# Designing a minibinder for thioredoxin domain-containing protein 12

The target is thioredoxin domain-containing protein 12 from Panpulmonata, possibly a single domain of it.

Target sequence: MRRLFVRLSQLGTVFGISLTTGTNDRGWGDRYDWHSLDEAFHKARTEDKPMMVVIHKMTCAACQAQKRWFSRSPRIFELSKNFVMVNLEVHEVPKNPDFSPDGHYVPRILFFTPGGRLMSQVKFHYNKEYQYTYPDEHDLARSMMLIIDKKV

Starting binder sequence: DEVEELMEEYIKLIEALIQKAKENPDINEDEQAKIAEEFDELWNELFQKMRELSKKKGGGDRKKLMKKLRIKKRYYLILLMKYFVREYE

All structures and binding outcomes here are computed predictions, with no affinity measurements behind them.

## The binder's third helix and the adjoining loop

The first variant changes Ala33 to Asn and Arg86 to Ala, and is predicted to boost binding. Asn33, in helix 2, settles against the target's Ala61, which alanine only grazed. Loop residue 86 keeps its contact with the target's Cys60 and its backbone hydrogen bond to Val106, so neither needs arginine. The binder's Phe84 also gains contact with the target's Ala61 and a backbone hydrogen bond to Ala62. Both edits carry forward, their separate contributions unknown.

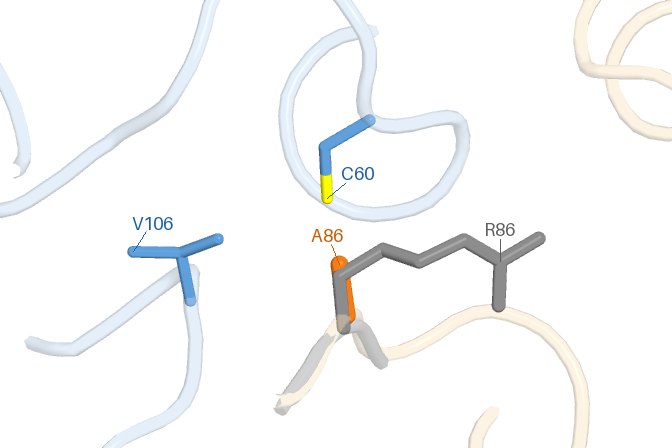
Arg86 to Ala near Cys60 and Val106, with the old side chain gray, the new one orange and target residues blue. In every panel, a dashed line is a polar contact in that particular model; the text goes by what most predictions agree on, which may be fewer bonds.

Changing Arg74 to Tyr and Ala86 to Glu has a strongly negative predicted effect. In helix 3, Arg74 lies against the target's Phe124 and Tyr126 and forms a salt bridge with Asp139; tyrosine keeps the aromatic contacts but offers Asp139 a hydrogen bond instead. Glu86 pairs with the target's Lys57, while the binder's Phe84 loses its backbone bond. Either loss may outweigh the new salt bridge.

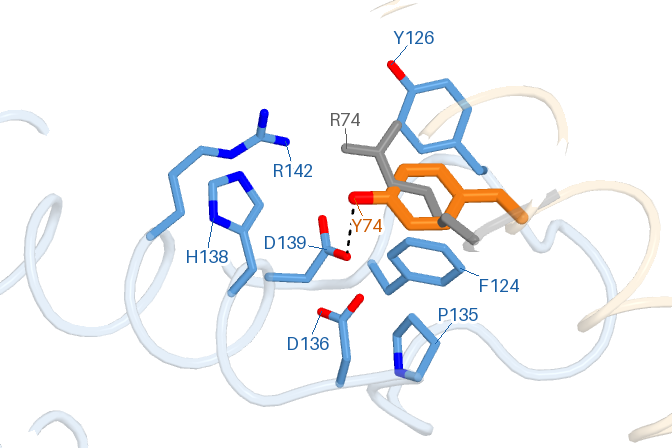
Arg74 to Tyr among the target's Phe124, Tyr126, Pro135 and Asp139.

Gln32 to Val with Arg74 to Lys is also predicted to diminish binding greatly. Val32 adds the target's Ala65 to an existing contact with Ala61. Lys74 preserves the Asp139 salt bridge but no longer touches Tyr126. Arginine's flat guanidinium group may suit this aromatic surface better, although the valine could be responsible.

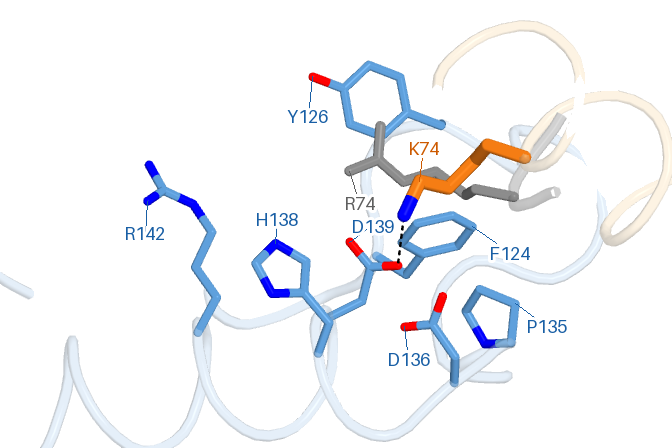
Arg74 to Lys beside the target's Phe124, Tyr126 and Asp139.

For Ile78 to Met with Ala86 to Lys, the predicted effect is negative. Like isoleucine, Met78 in helix 3 meets the target's Phe124, Tyr126 and Asn127, and Lys86 adds a hydrogen bond to the backbone of its Thr59. These contacts do not explain the decline.

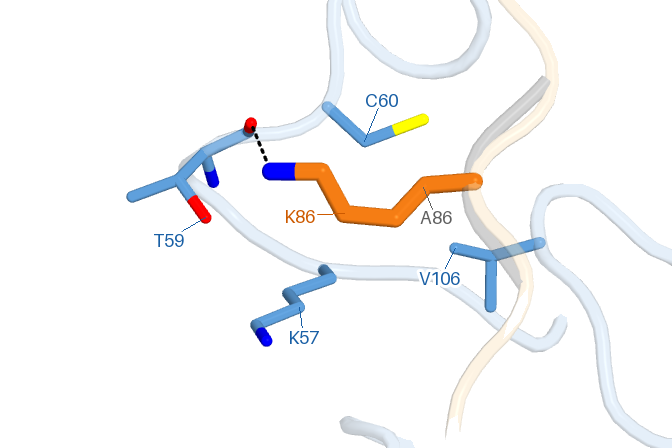
Ala86 to Lys near the target's Lys57, Thr59 and Cys60.

Ile78 to Leu with Ala86 to Trp is predicted to diminish binding sharply. Leucine retains isoleucine's partners, and tryptophan extends to the target's Lys57 and Val90. More contact brings no benefit here, perhaps because position 86 accommodates bulk poorly, though that edit is never tested alone.

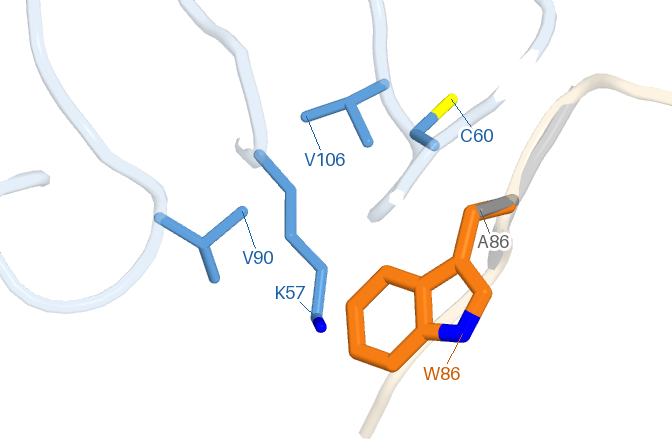
Ala86 to Trp amid the target's Lys57, Cys60, Val90 and Val106.

Ile78 to Val alone leaves predicted binding about the same. The shorter side chain gives up the target's Tyr126 but holds Phe124 and Asn127, suggesting that this residue's reach to Tyr126 is dispensable. The best design so far retains isoleucine.

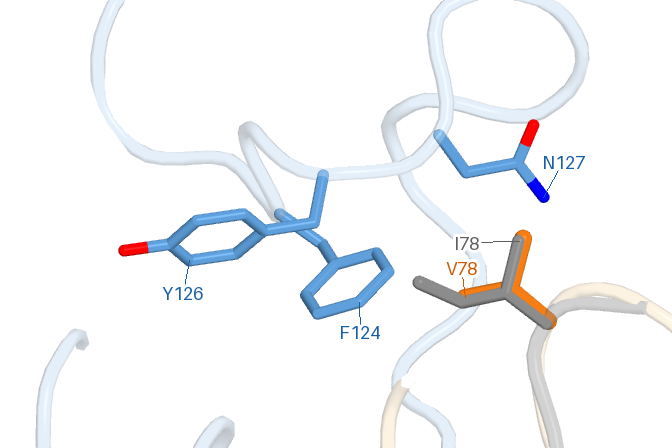
Ile78 to Val facing the target's Phe124, Tyr126 and Asn127.

The predicted effect of Phe84 to Gly with Glu87 to Leu is strongly negative. Glycine, at the end of helix 3, loses phenylalanine's hold on the target's Ala61 and Ala62, including the backbone bond. In the loop, Leu87 touches the target's Tyr105 and Tyr130 but cannot make glutamate's hydrogen bond to the latter. The binder shifts position, plausibly because these anchors are gone.

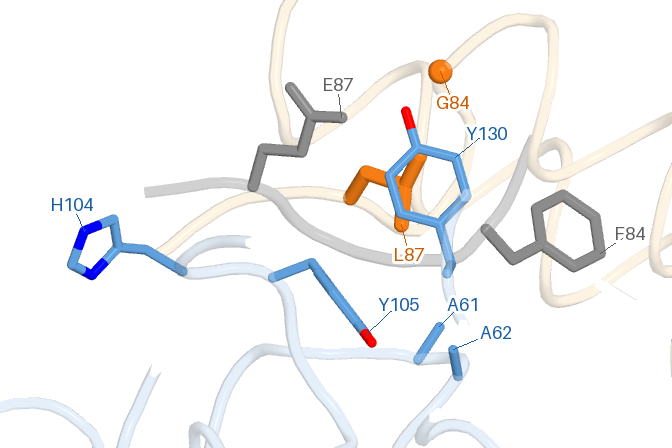
Glu87 to Leu and Phe84 to Gly, with the target's Ala61, Ala62, Tyr105 and Tyr130.

## The binder's terminal loop and second helix

Tyr88 to Glu has an essentially neutral predicted effect. Tyrosine lies against the target's Val90, His104, Tyr105 and Val106 and hydrogen-bonds to Arg108. Glutamate loses Tyr105 and Val106, but keeps a backbone bond to His104, adds another hydrogen bond there and forms a salt bridge with Arg108. Polar gains may offset lost packing; tyrosine stays.

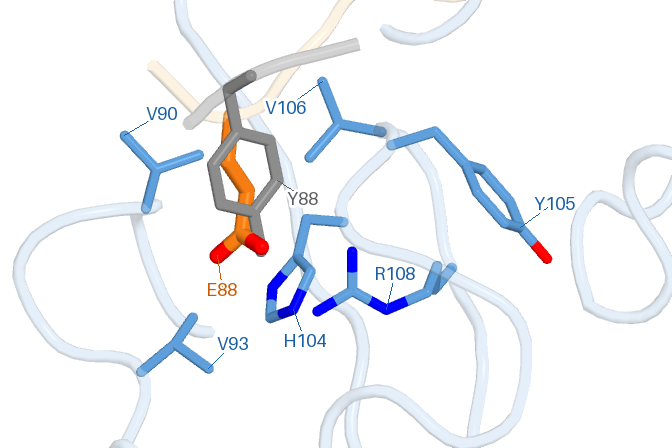
Tyr88 to Glu near the target's Val90, His104 and Arg108.

Asn33 to Gln with Tyr88 to Asp is predicted to diminish binding substantially. Gln33 only skims the target, loosening the contact with Ala61. Asp88 pairs with the target's Arg108, as glutamate did, but lacks the extra hydrogen bond to His104. That salt bridge is evidently no guarantee, and either edit may carry the cost.

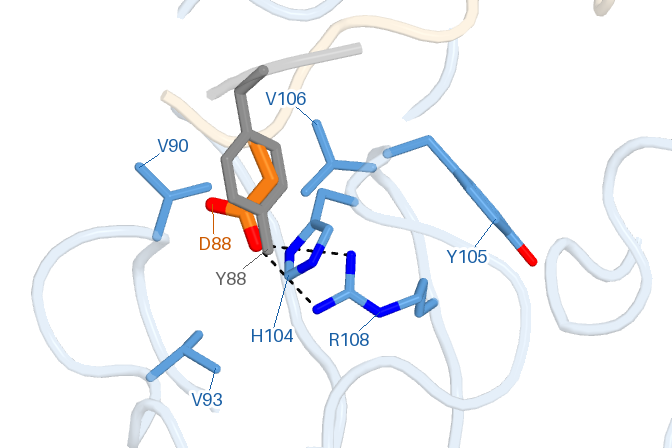
Tyr88 to Asp near the target's His104, Tyr105 and Arg108.

With Glu29 to Thr and Asn33 to Trp, both in helix 2, the predicted effect is negative. Glutamate spans the target's Thr59, Cys60 and Ala61, whereas threonine reaches only Thr59. Tryptophan trades Ala61 for Gln64, Ala65 and Arg68. Withdrawal from Cys60 and Ala61 may account for the result.

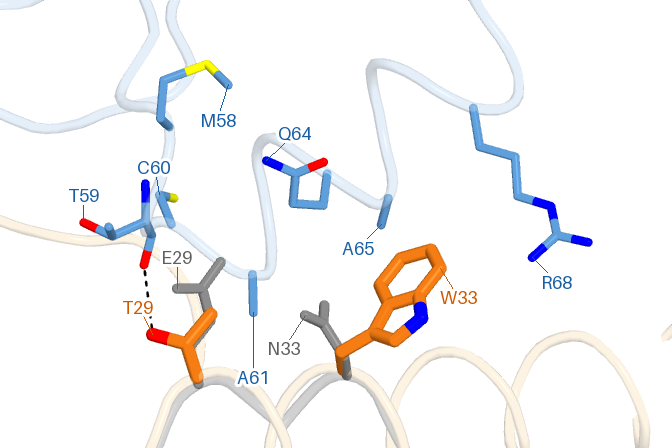
Glu29 to Thr and Asn33 to Trp along the target's Thr59, Cys60, Ala61, Gln64 and Arg68.

Val85 to Leu makes little difference to predicted binding and is not kept. Valine touches the target's Tyr105 and Tyr130, leucine only Tyr130, so this loop position appears to allow some variation in hydrophobic shape.

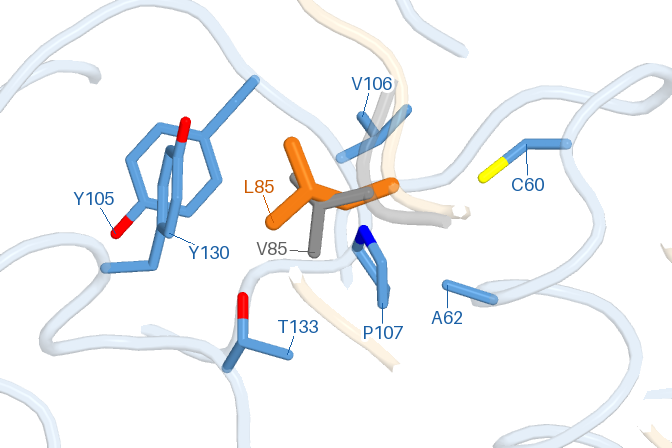
Val85 to Leu beside the target's Tyr105 and Tyr130.

Glu37 to Asp with Tyr88 to Met has a large negative predicted effect. Asp37 turns a glancing contact between helix 2 and the target's Arg68 into a salt bridge. Met88 gains the target's Val93 but loses Tyr105, Val106 and the bond to Arg108. The binder's Glu87 also releases Tyr130, although it did so in the neutral Glu88 variant too. Losing both packing and a polar partner at position 88 is one possible cause.

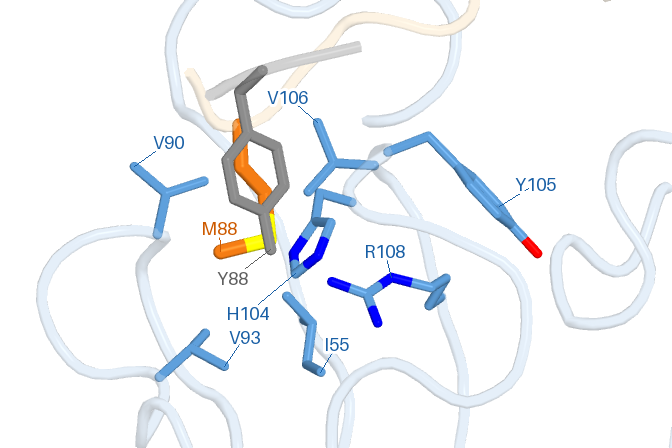
Tyr88 to Met among the target's Val90, Val93, His104 and Arg108.

Changing the terminal Glu89 to Asn is predicted to boost binding, and the edit joins the best design so far. Glutamate merely brushed the target's His104, and asparagine has no lasting contact. Elsewhere, the binder's Asn33 gains a hydrogen bond to the target's Arg68. The benefit may be indirect, as local contacts do not explain it.

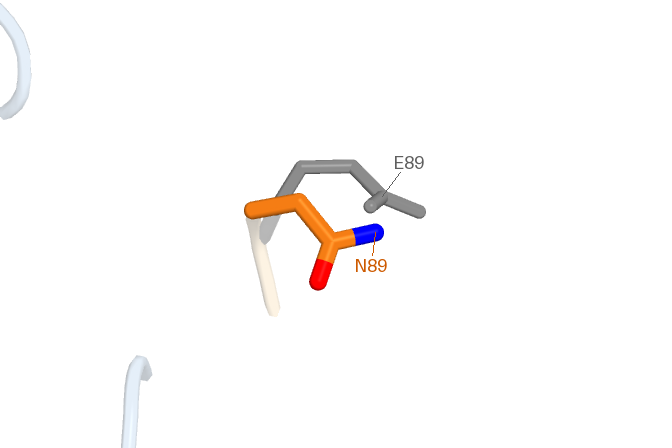
Glu89 to Asn, with no target residue close enough to draw.

## The binder's helices and the target's Tyr130

For Glu37 to Met with Arg70 to Ile, the predicted effect is positive, and both carry forward. Glu37 by now forms a salt bridge with the target's Arg68; methionine gives this up but still rests against the arginine. In helix 3, Ile70 makes firm contact with the target's His138, where Arg70 had become marginal. Nonpolar packing may suit these sites, though neither edit can be credited alone.

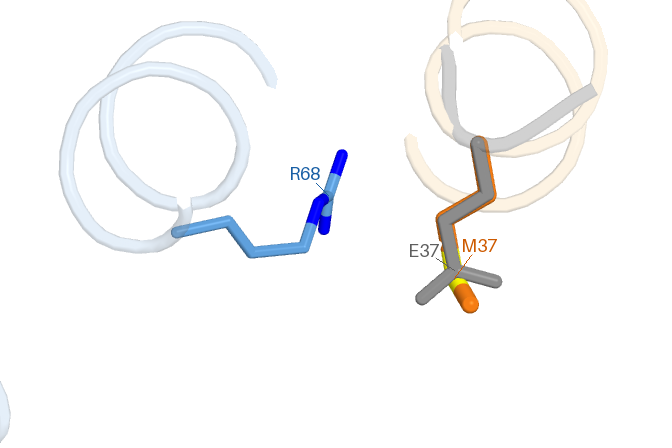
Glu37 to Met beside the target's Arg68.

Lys63 to Glu with Ile78 to Val leaves predicted binding roughly unchanged, and neither is adopted. Position 63, in helix 3, has no persistent target contact with either charge. Val78 again lets go of the target's Tyr126 without evident cost.

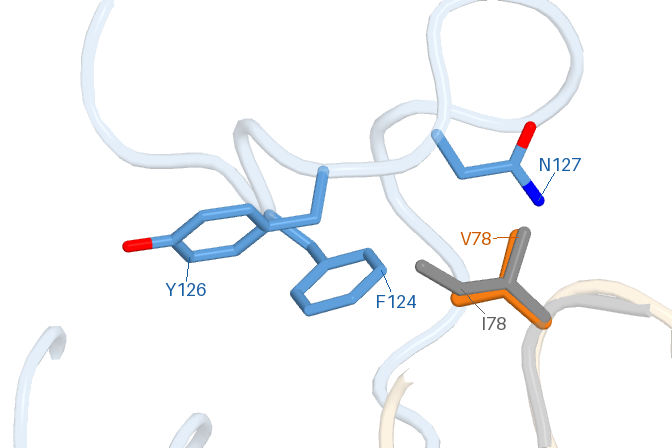
Ile78 to Val against the target's Phe124, Tyr126 and Asn127.

Ile78 to Trp with Phe84 to Val is predicted to diminish binding severely. The binder cannot be placed reliably, so its new contacts are unknown. Tryptophan might crowd the target's Phe124 and Tyr126, or valine might fail to replace phenylalanine against Ala61 and Ala62.

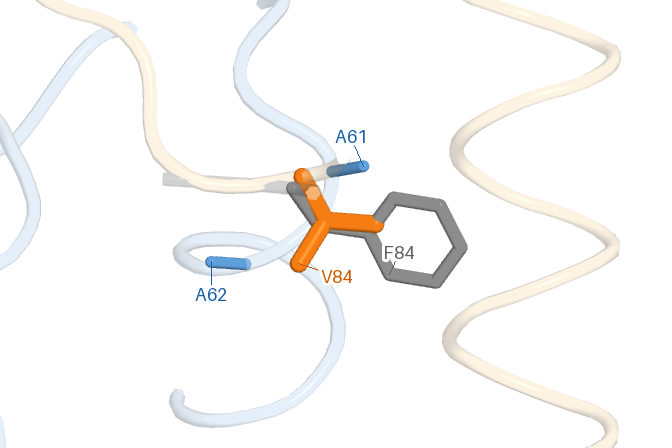
Phe84 to Val, with the target's Ala61 and Ala62.

Met66 to Phe has no appreciable predicted effect and is not retained. Neither side chain at this helix 3 position steadily engages the target, which probably explains the tolerance.

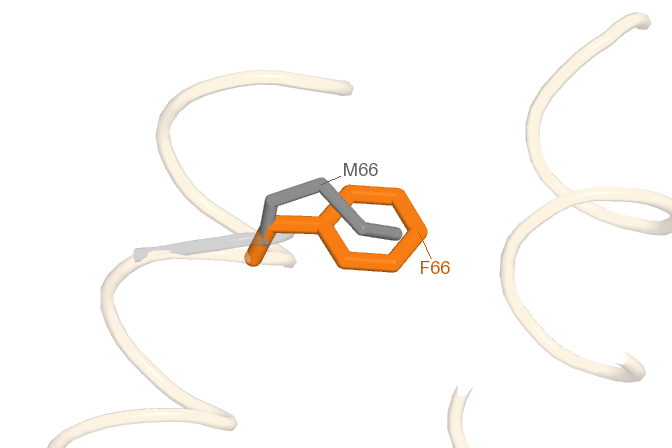
Met66 to Phe, with no target residue near enough to show.

Glu87 to Gln is predicted to diminish binding. Glutamine keeps the hydrogen bond to the target's Tyr130 and removes a like-charge encounter with Glu129, but no longer packs against the tyrosine. That packing, or a stronger hydrogen bond from the carboxylate, may matter more than the repulsion. Glutamate stays.

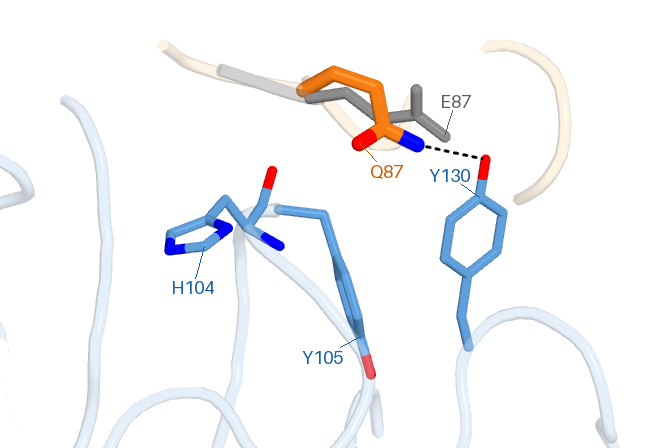
Glu87 to Gln near the target's His104, Tyr105 and Tyr130.

## The interface as a whole

The best design overall combines Ala33 to Asn, Glu37 to Met, Arg70 to Ile, Arg86 to Ala and Glu89 to Asn. Its interface is modelled with confidence, and it is predicted to bind far better than the starting design.

Final binder sequence: DEVEELMEEYIKLIEALIQKAKENPDINEDEQNKIAMEFDELWNELFQKMRELSKKKGGGDRKKLMKKLIIKKRYYLILLMKYFVAEYN

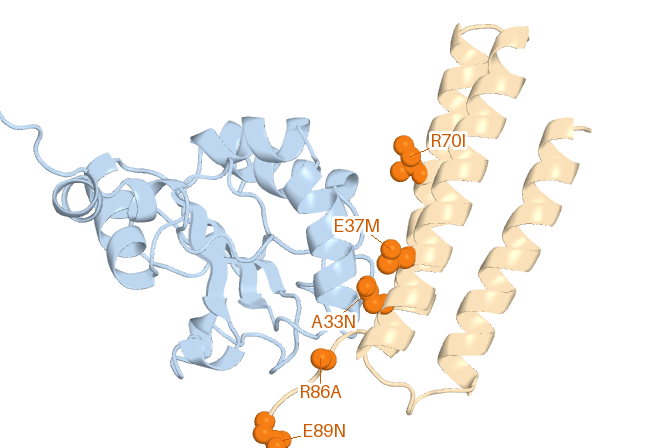
The final complex, with the target pale blue, the binder pale orange and side chains that differ from the start as orange spheres.

The predictions favor a binder whose second helix presents Glu29 to the target's Thr59 and surrounds its Arg68 with a hydrogen-bonding Asn33, a nonpolar Met37 and an acidic Asp40. On helix 3, they favor hydrophobic residues at 70 and 77 against the target's His138 and Pro135, arginine at 74 linking its aromatic patch to Asp139, isoleucine or valine at 78 against Phe124, and phenylalanine at 84 over Ala61 and Ala62.

In the binder's loop, which forms backbone bonds to the target's His104 and Val106, the preferred residues are valine or leucine at 85, a small alanine at 86, glutamate at 87 for the target's Tyr130, tyrosine or glutamate at 88 for its Arg108, and a neutral asparagine at 89.

The predictions argue against neutralizing Glu87. They also discourage replacing Arg74 or Phe84, enlarging residues 33 or 86, and placing tryptophan at 78 or aspartate or methionine at 88, although these cautions rest on paired edits. An added salt bridge or a wider contact does not in itself ensure better predicted binding.